Engineer: The target is a nuclease from Mycoplasmopsis meleagridis, and the binder is a minibinder of 74 residues.

Target sequence: MISLISLLFITSSCNNNFDKPFYKIVSNEIWDIHDGDTFKVTKNKQNYTIRLFGIDTPEINFVKNKIKTNYAIKARTFTENFLKNSPIELTYLKKDFYGRYVCLVKNSKNEDLVYKIALNGFGIVRYADDENYKNPFYIADEELKVYIQKLMTAEKIAKKNKIGIWSNEKLYTKIYS

Starting binder sequence: MSERKLTEEERKIVLDMLEKIEAAMKALDDIIIELEDDDDGGSEENKELIEQAEEELERYTAAMEYLNRLLRAN

Every structure and every verdict on binding here is computed; nothing has been measured in a lab. The first round is T61→I in the binder. Does this swap hurt or help the binder's binding to the target?

Analyst: Neither: T61→I is predicted to leave binding about where it was, so the starting design remains the current lead. T61 sits on the binder's helix 2, where it rests against the target's I73. The model doesn't settle on a reliable position for I61, so the contacts can't explain why the swap costs so little.

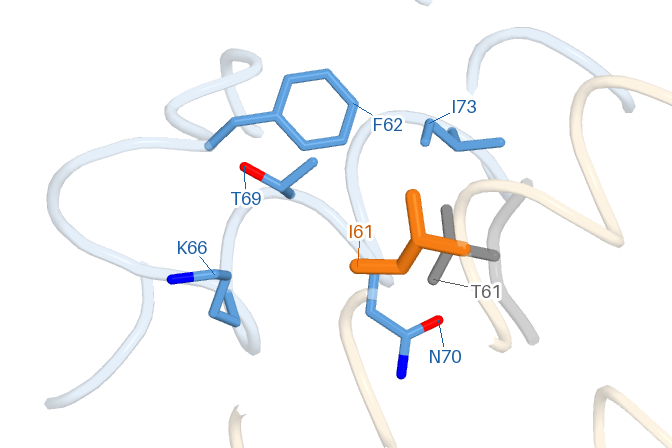
T61→I in close-up, with the old side chain in gray, the new one in orange and target residues including N70 and I73 in blue. Dashes in these pictures mark polar contacts in a single prediction; the text counts only contacts that most of the models share.

Engineer: Next is E65→M, also on helix 2. Is this variant expected to keep, gain or lose binding?

Analyst: Likely to keep it, so the lead doesn't change. E65 lies against the target's I73 and forms a salt bridge with the target's R76. M65 keeps the contact with I73 but, having no charge, gives up the salt bridge. A plausible reading is that methionine's greasy side chain suits I73 well enough to offset that loss.

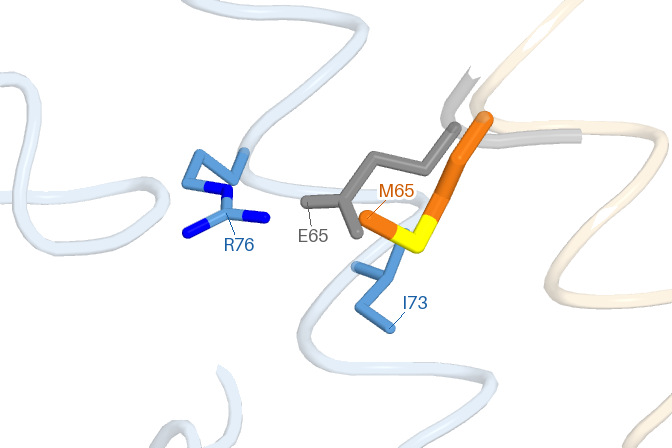
E65→M in close-up, with the target's I73 and R76.

Engineer: The third round is E22→D, on helix 1. Does the variant bind more tightly or more loosely than the current lead?

Analyst: Much more tightly, by prediction, so D22 is carried forward. E22 has no lasting contact with the target, whereas D22 forms a salt bridge with the target's K74. The swap keeps the negative charge on a side chain one carbon shorter, which may suit this spot better. Other contacts shift too: the binder's D29 trades its hydrogen bond to the target's N70 for contacts with Y71 and L171, T61 gains a hydrogen bond to N70, and L57 loses K66. The gain can't be pinned on the salt bridge alone.

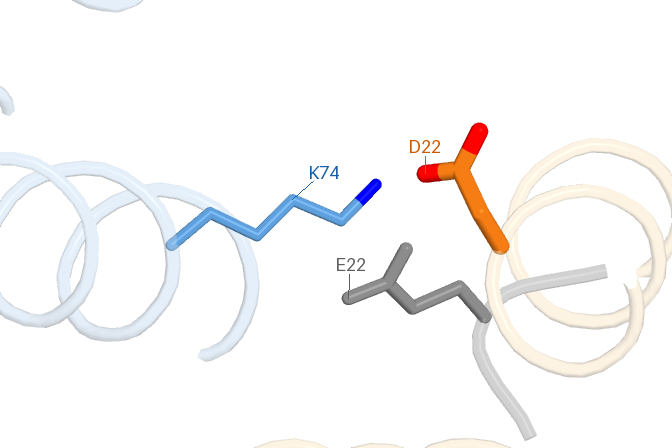
E22→D in close-up, with the target's K74.

Engineer: With D22 in place, what would you expect from D29→I, one of the residues that just shifted?

Analyst: Expect stronger binding, probably, and by a plain margin. I29 joins D22 in the current lead. D29 hydrogen-bonds to the target's Y71 and touches Y71 and L171. I29 gives up the hydrogen bond and L171 but sits against I67 and Y71. The likely reason is that a greasy side chain suits those two neighbors better than a charged one. The salt bridge from D22 to K74 also disappears in this model, so the improvement doesn't depend on it.

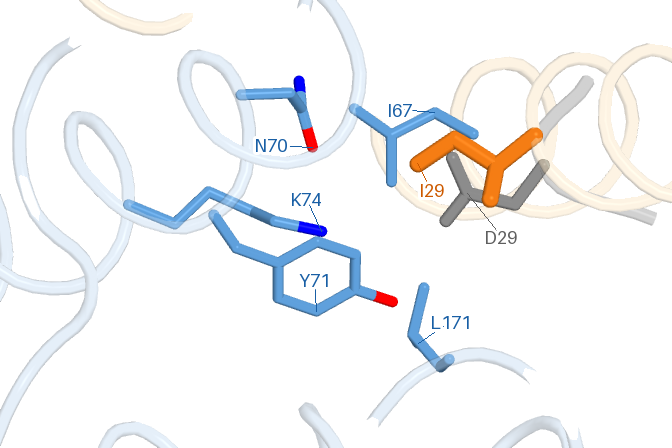
D29→I in close-up, with target residues including I67, Y71 and L171.

Engineer: Now E36→Q, further along helix 1. Does it hurt or help?

Analyst: Neither; predicted binding is about the same, and E36 stays. E36 makes a salt bridge with the target's K174, and Q36 replaces it with a hydrogen bond to the same lysine. Glutamine is nearly the same size but uncharged, so a polar partner for K174 seems to be enough here, with or without the charge.

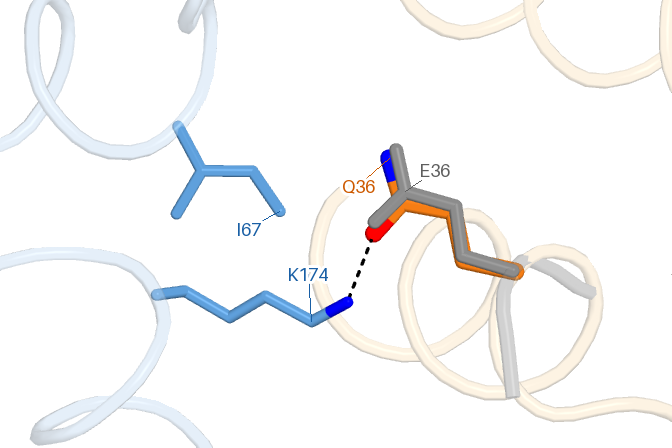
E36→Q in close-up, with the target's I67 and K174.

Engineer: And its neighbor, D37→M? Would you expect binding to be kept, gained or lost?

Analyst: Likely kept, so D37 stays in the lead. D37 touches the target's K170 and pairs with its charge. M37 loses the salt bridge but still lies against K170. Lysine has a long carbon chain as well as a charge, so methionine can probably make up in greasy contact what it lacks in charge. The binder's L57 also picks up a contact with the target's I67.

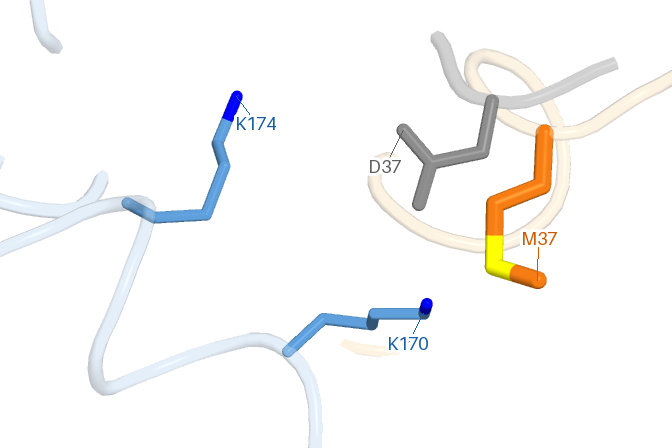
D37→M in close-up, with the target's K170 and K174.

Engineer: Moving to the far end of helix 2, does R72→K bind more tightly or more loosely than the current lead?

Analyst: More loosely, by prediction, so R72 stays. R72 reaches the target's E80, N81 and K84, with a salt bridge to E80 and a hydrogen bond to N81. K72 keeps the salt bridge but loses N81 and K84. Both residues are positive, so charge alone doesn't seem to be enough; arginine's larger, more polar head group probably matters. Elsewhere, the binder's N68 loses its hydrogen bond to N81 and T61 loses I73, which may add to the cost.

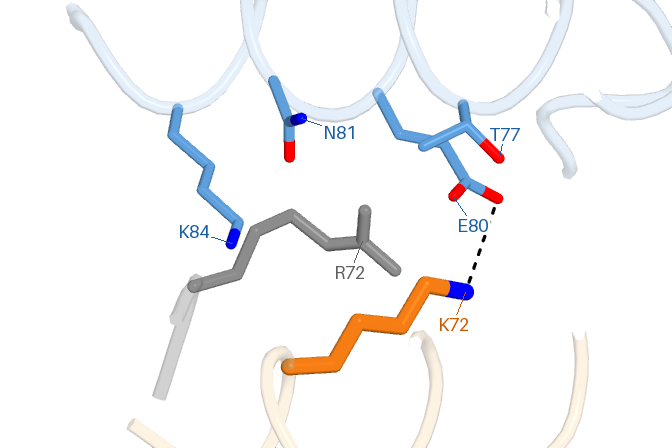
R72→K in close-up, with the target's T77, E80, N81 and K84.

Engineer: What would you expect from E54→D, at the other end of that helix's contact surface?

Analyst: Expect weaker binding, likely, so E54 is kept. Both E54 and D54 touch the target's K66, and both are negative. Aspartate is shorter, which may make it a poorer match for K66, but that contact survives. The visible losses lie elsewhere: L57 drops the target's N70, and N68 and R72 both drop their hydrogen bonds to N81.

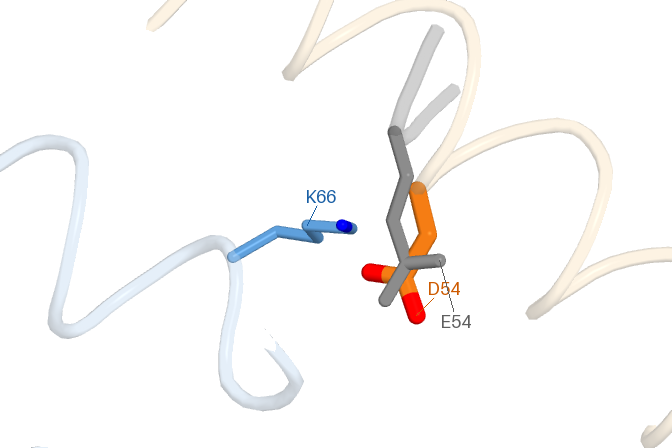
E54→D in close-up, with the target's K66.

Engineer: Back to position 22, this time with D22→K. Does that hurt or help?

Analyst: It hurts, and the predicted loss is large, so D22 stays. In the current lead, D22 only grazes the target's K74. K22 has no position the model can trust. The likeliest reason is charge: a lysine here would put a second positive group near K74, and like charges repel.

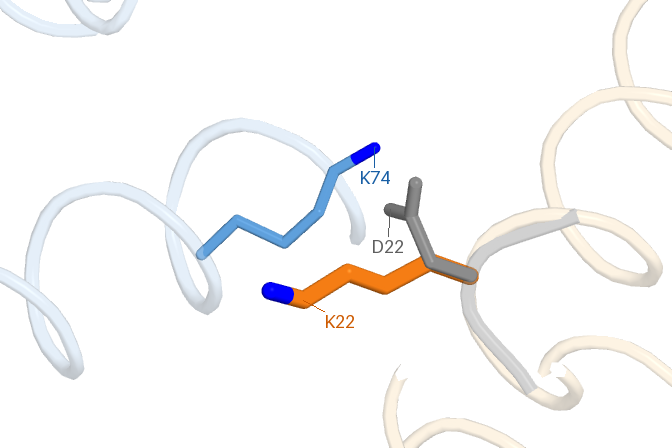
D22→K in close-up, the variant laid onto the earlier design's pose, with the target's K74.

Engineer: Next, L57→Q in the middle of the helix 2 surface. Is it expected to keep, gain or lose binding?

Analyst: Likely to lose a great deal of it, so L57 stays. L57 lies against the target's K66 and N70, while Q57 can't be placed with confidence. Glutamine is polar where leucine is greasy, and that may be part of the trouble, though one variant can't settle it.

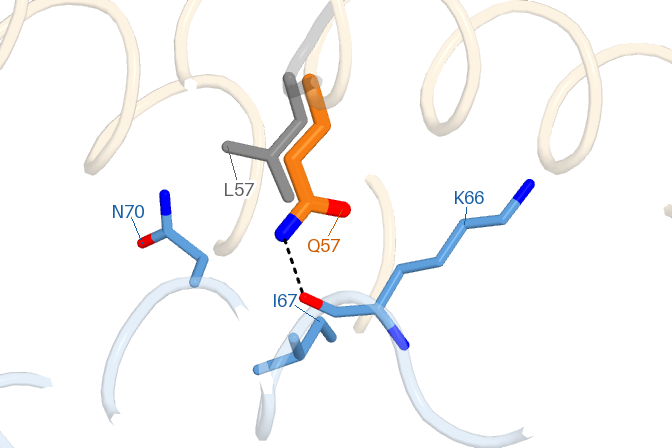
L57→Q in close-up, with the target's K66, I67 and N70.

Engineer: On helix 1, how does I32→V compare with the current lead: tighter or looser?

Analyst: Neither; it is predicted to bind about as well, and I32 remains. I32 rests on the target's I67, and V32 does the same. Valine is one carbon smaller but still greasy, which appears to be enough for this contact.

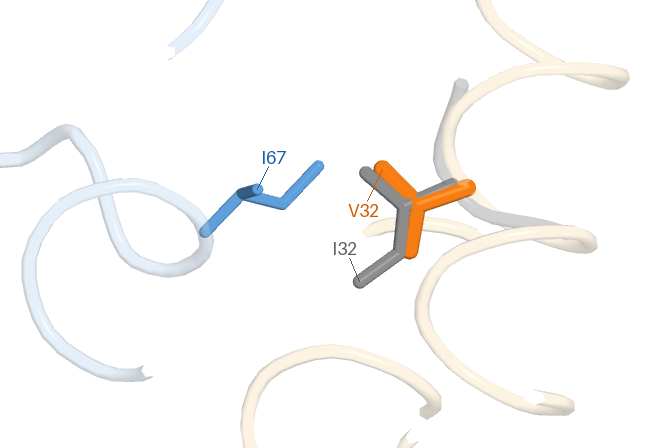
I32→V in close-up, with the target's I67.

Engineer: What would you expect from the same change next door, I33→V?

Analyst: Expect weaker binding, likely, so I33 is retained. I33 touches the target's I67, K170 and L171. V33 keeps K170 and picks up K174 but loses both greasy partners, I67 and L171. The smaller side chain probably fills this spot less well. The hydrogen bond from N68 to the target's N81 is lost as well.

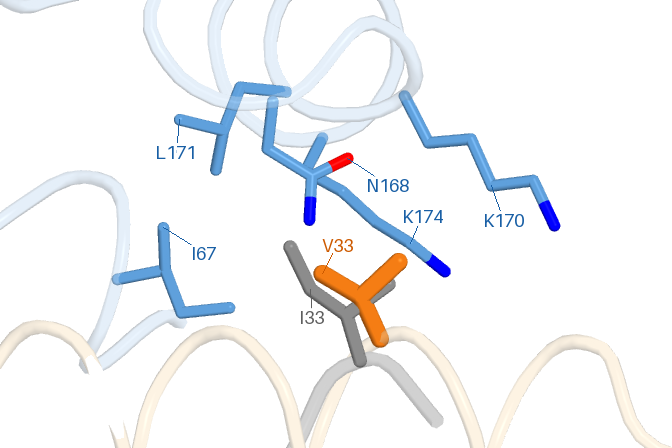
I33→V in close-up, with target residues including I67, K170, L171 and K174.

Engineer: M25→Y puts an aromatic ring near the start of helix 1's contact surface. Does it hurt or help?

Analyst: It hurts, by a wide margin in the predictions, so M25 stays. M25 has only light contact with the target's N70 and K74. Y25 has no dependable modelled position. Tyrosine is bulkier and more rigid, so it may not fit there, but without a clear pose that is only a guess.

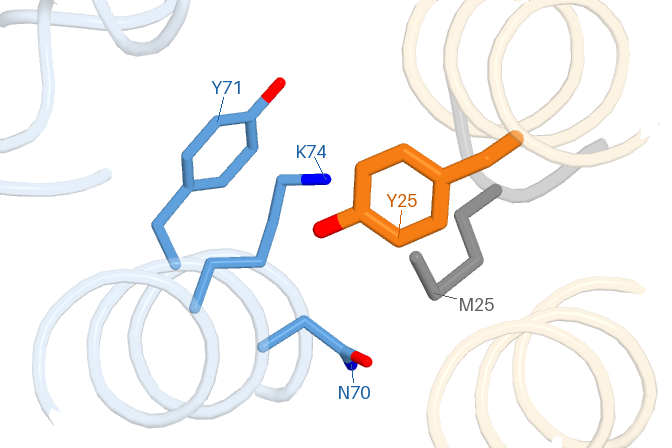
M25→Y in close-up, with the target's N70, Y71 and K74.

Engineer: Position 32 again, now I32→G. Would you expect binding to be kept, gained or lost?

Analyst: Likely lost, and heavily, so I32 stays. Glycine has no side chain to speak of, and the contact with the target's I67 vanishes. V32 keeps that contact and holds its ground, so a greasy side chain at this position probably matters more than its exact size. Glycine also tends to loosen helices, which could add to the damage.

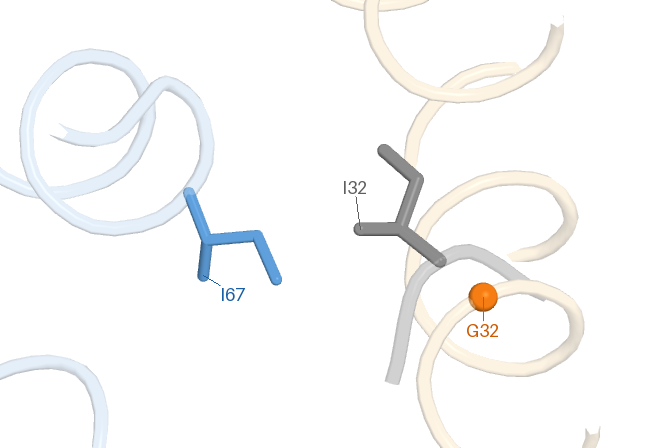
I32→G in close-up, with the target's I67.

Engineer: And position 61 once more, with T61→L. Tighter or looser than the current lead?

Analyst: Neither; predicted binding is about equal, so T61 stays. T61 hydrogen-bonds to the target's N70 and touches I73. L61 loses the hydrogen bond but lies against both residues. Greasy contact may replace what the hydrogen bond supplied.

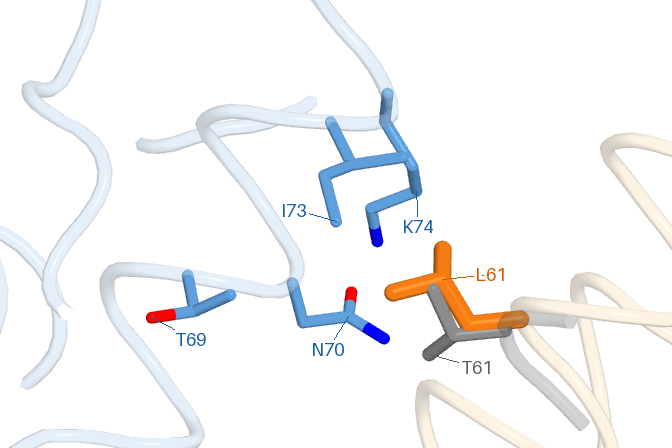
T61→L in close-up, with target residues including N70 and I73.

Engineer: What would you expect from L57→T?

Analyst: Expect much weaker binding, likely, so L57 holds its place. T57 still touches the target's K66 and gains I67, but it loses N70. Threonine is smaller and more polar than leucine, which may leave the spot poorly filled. E54 also loses K66, and N68 and R72 lose their hydrogen bonds to N81.

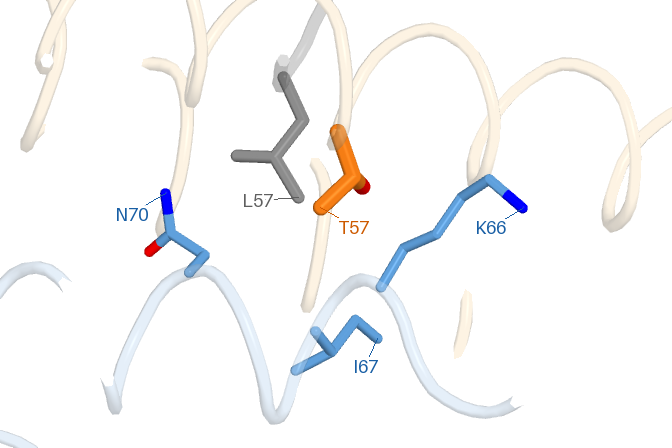
L57→T in close-up, with the target's K66, I67 and N70.

Engineer: Then L57→M, which stays greasy. Does that hurt or help?

Analyst: It hurts, again by a large predicted margin, and L57 stays. The contacts don't explain this one: M57 keeps K66 and N70 and adds I67, and D22 regains its salt bridge with K74. Loss of greasy character can't be the whole story at position 57.

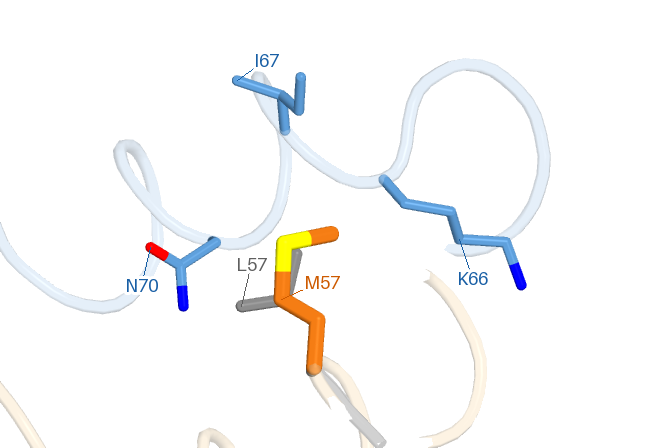
L57→M in close-up, with the target's K66, I67 and N70.

Engineer: So which design comes out on top overall?

Analyst: The one carrying E22→D/D29→I, which is predicted to bind far better than the starting design.

Final binder sequence: MSERKLTEEERKIVLDMLEKIDAAMKALIDIIIELEDDDDGGSEENKELIEQAEEELERYTAAMEYLNRLLRAN

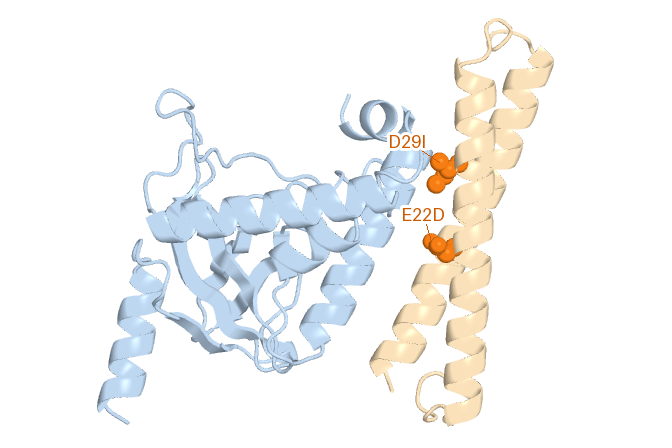
The whole final complex, with the target in pale blue, the binder in pale orange and the side chains that differ from the start as orange spheres.

Engineer: What does this target want from a binder?

Analyst: The predictions favor two helices lying across a surface that mixes greasy patches with many lysines. On helix 1, they favor greasy side chains facing the target's I67, Y71 and L171. I29 does better than aspartate, position 32 accepts isoleucine or valine but not glycine, and I33 does better than valine. On helix 2, L57 is the most demanding position: glutamine, threonine and methionine all cost a lot, for reasons the contacts only partly show.

Near the target's lysines, they favor acidic or neutral side chains. Aspartate is the best of the three residues tried at position 22, and lysine there is the one to avoid. E54 is preferred to aspartate beside K66. At the far end, R72 is preferred to lysine beside E80 and N81.

Some positions are forgiving. E36→Q, D37→M, E65→M and both greasy swaps at T61 leave predicted binding about level, so those salt bridges look replaceable one at a time; losing several together is untested. M25 tolerates tyrosine badly, so bulk there is a risk. D30, E58, M64 and N68 also touch the target, but no swap tests them, so their importance remains open.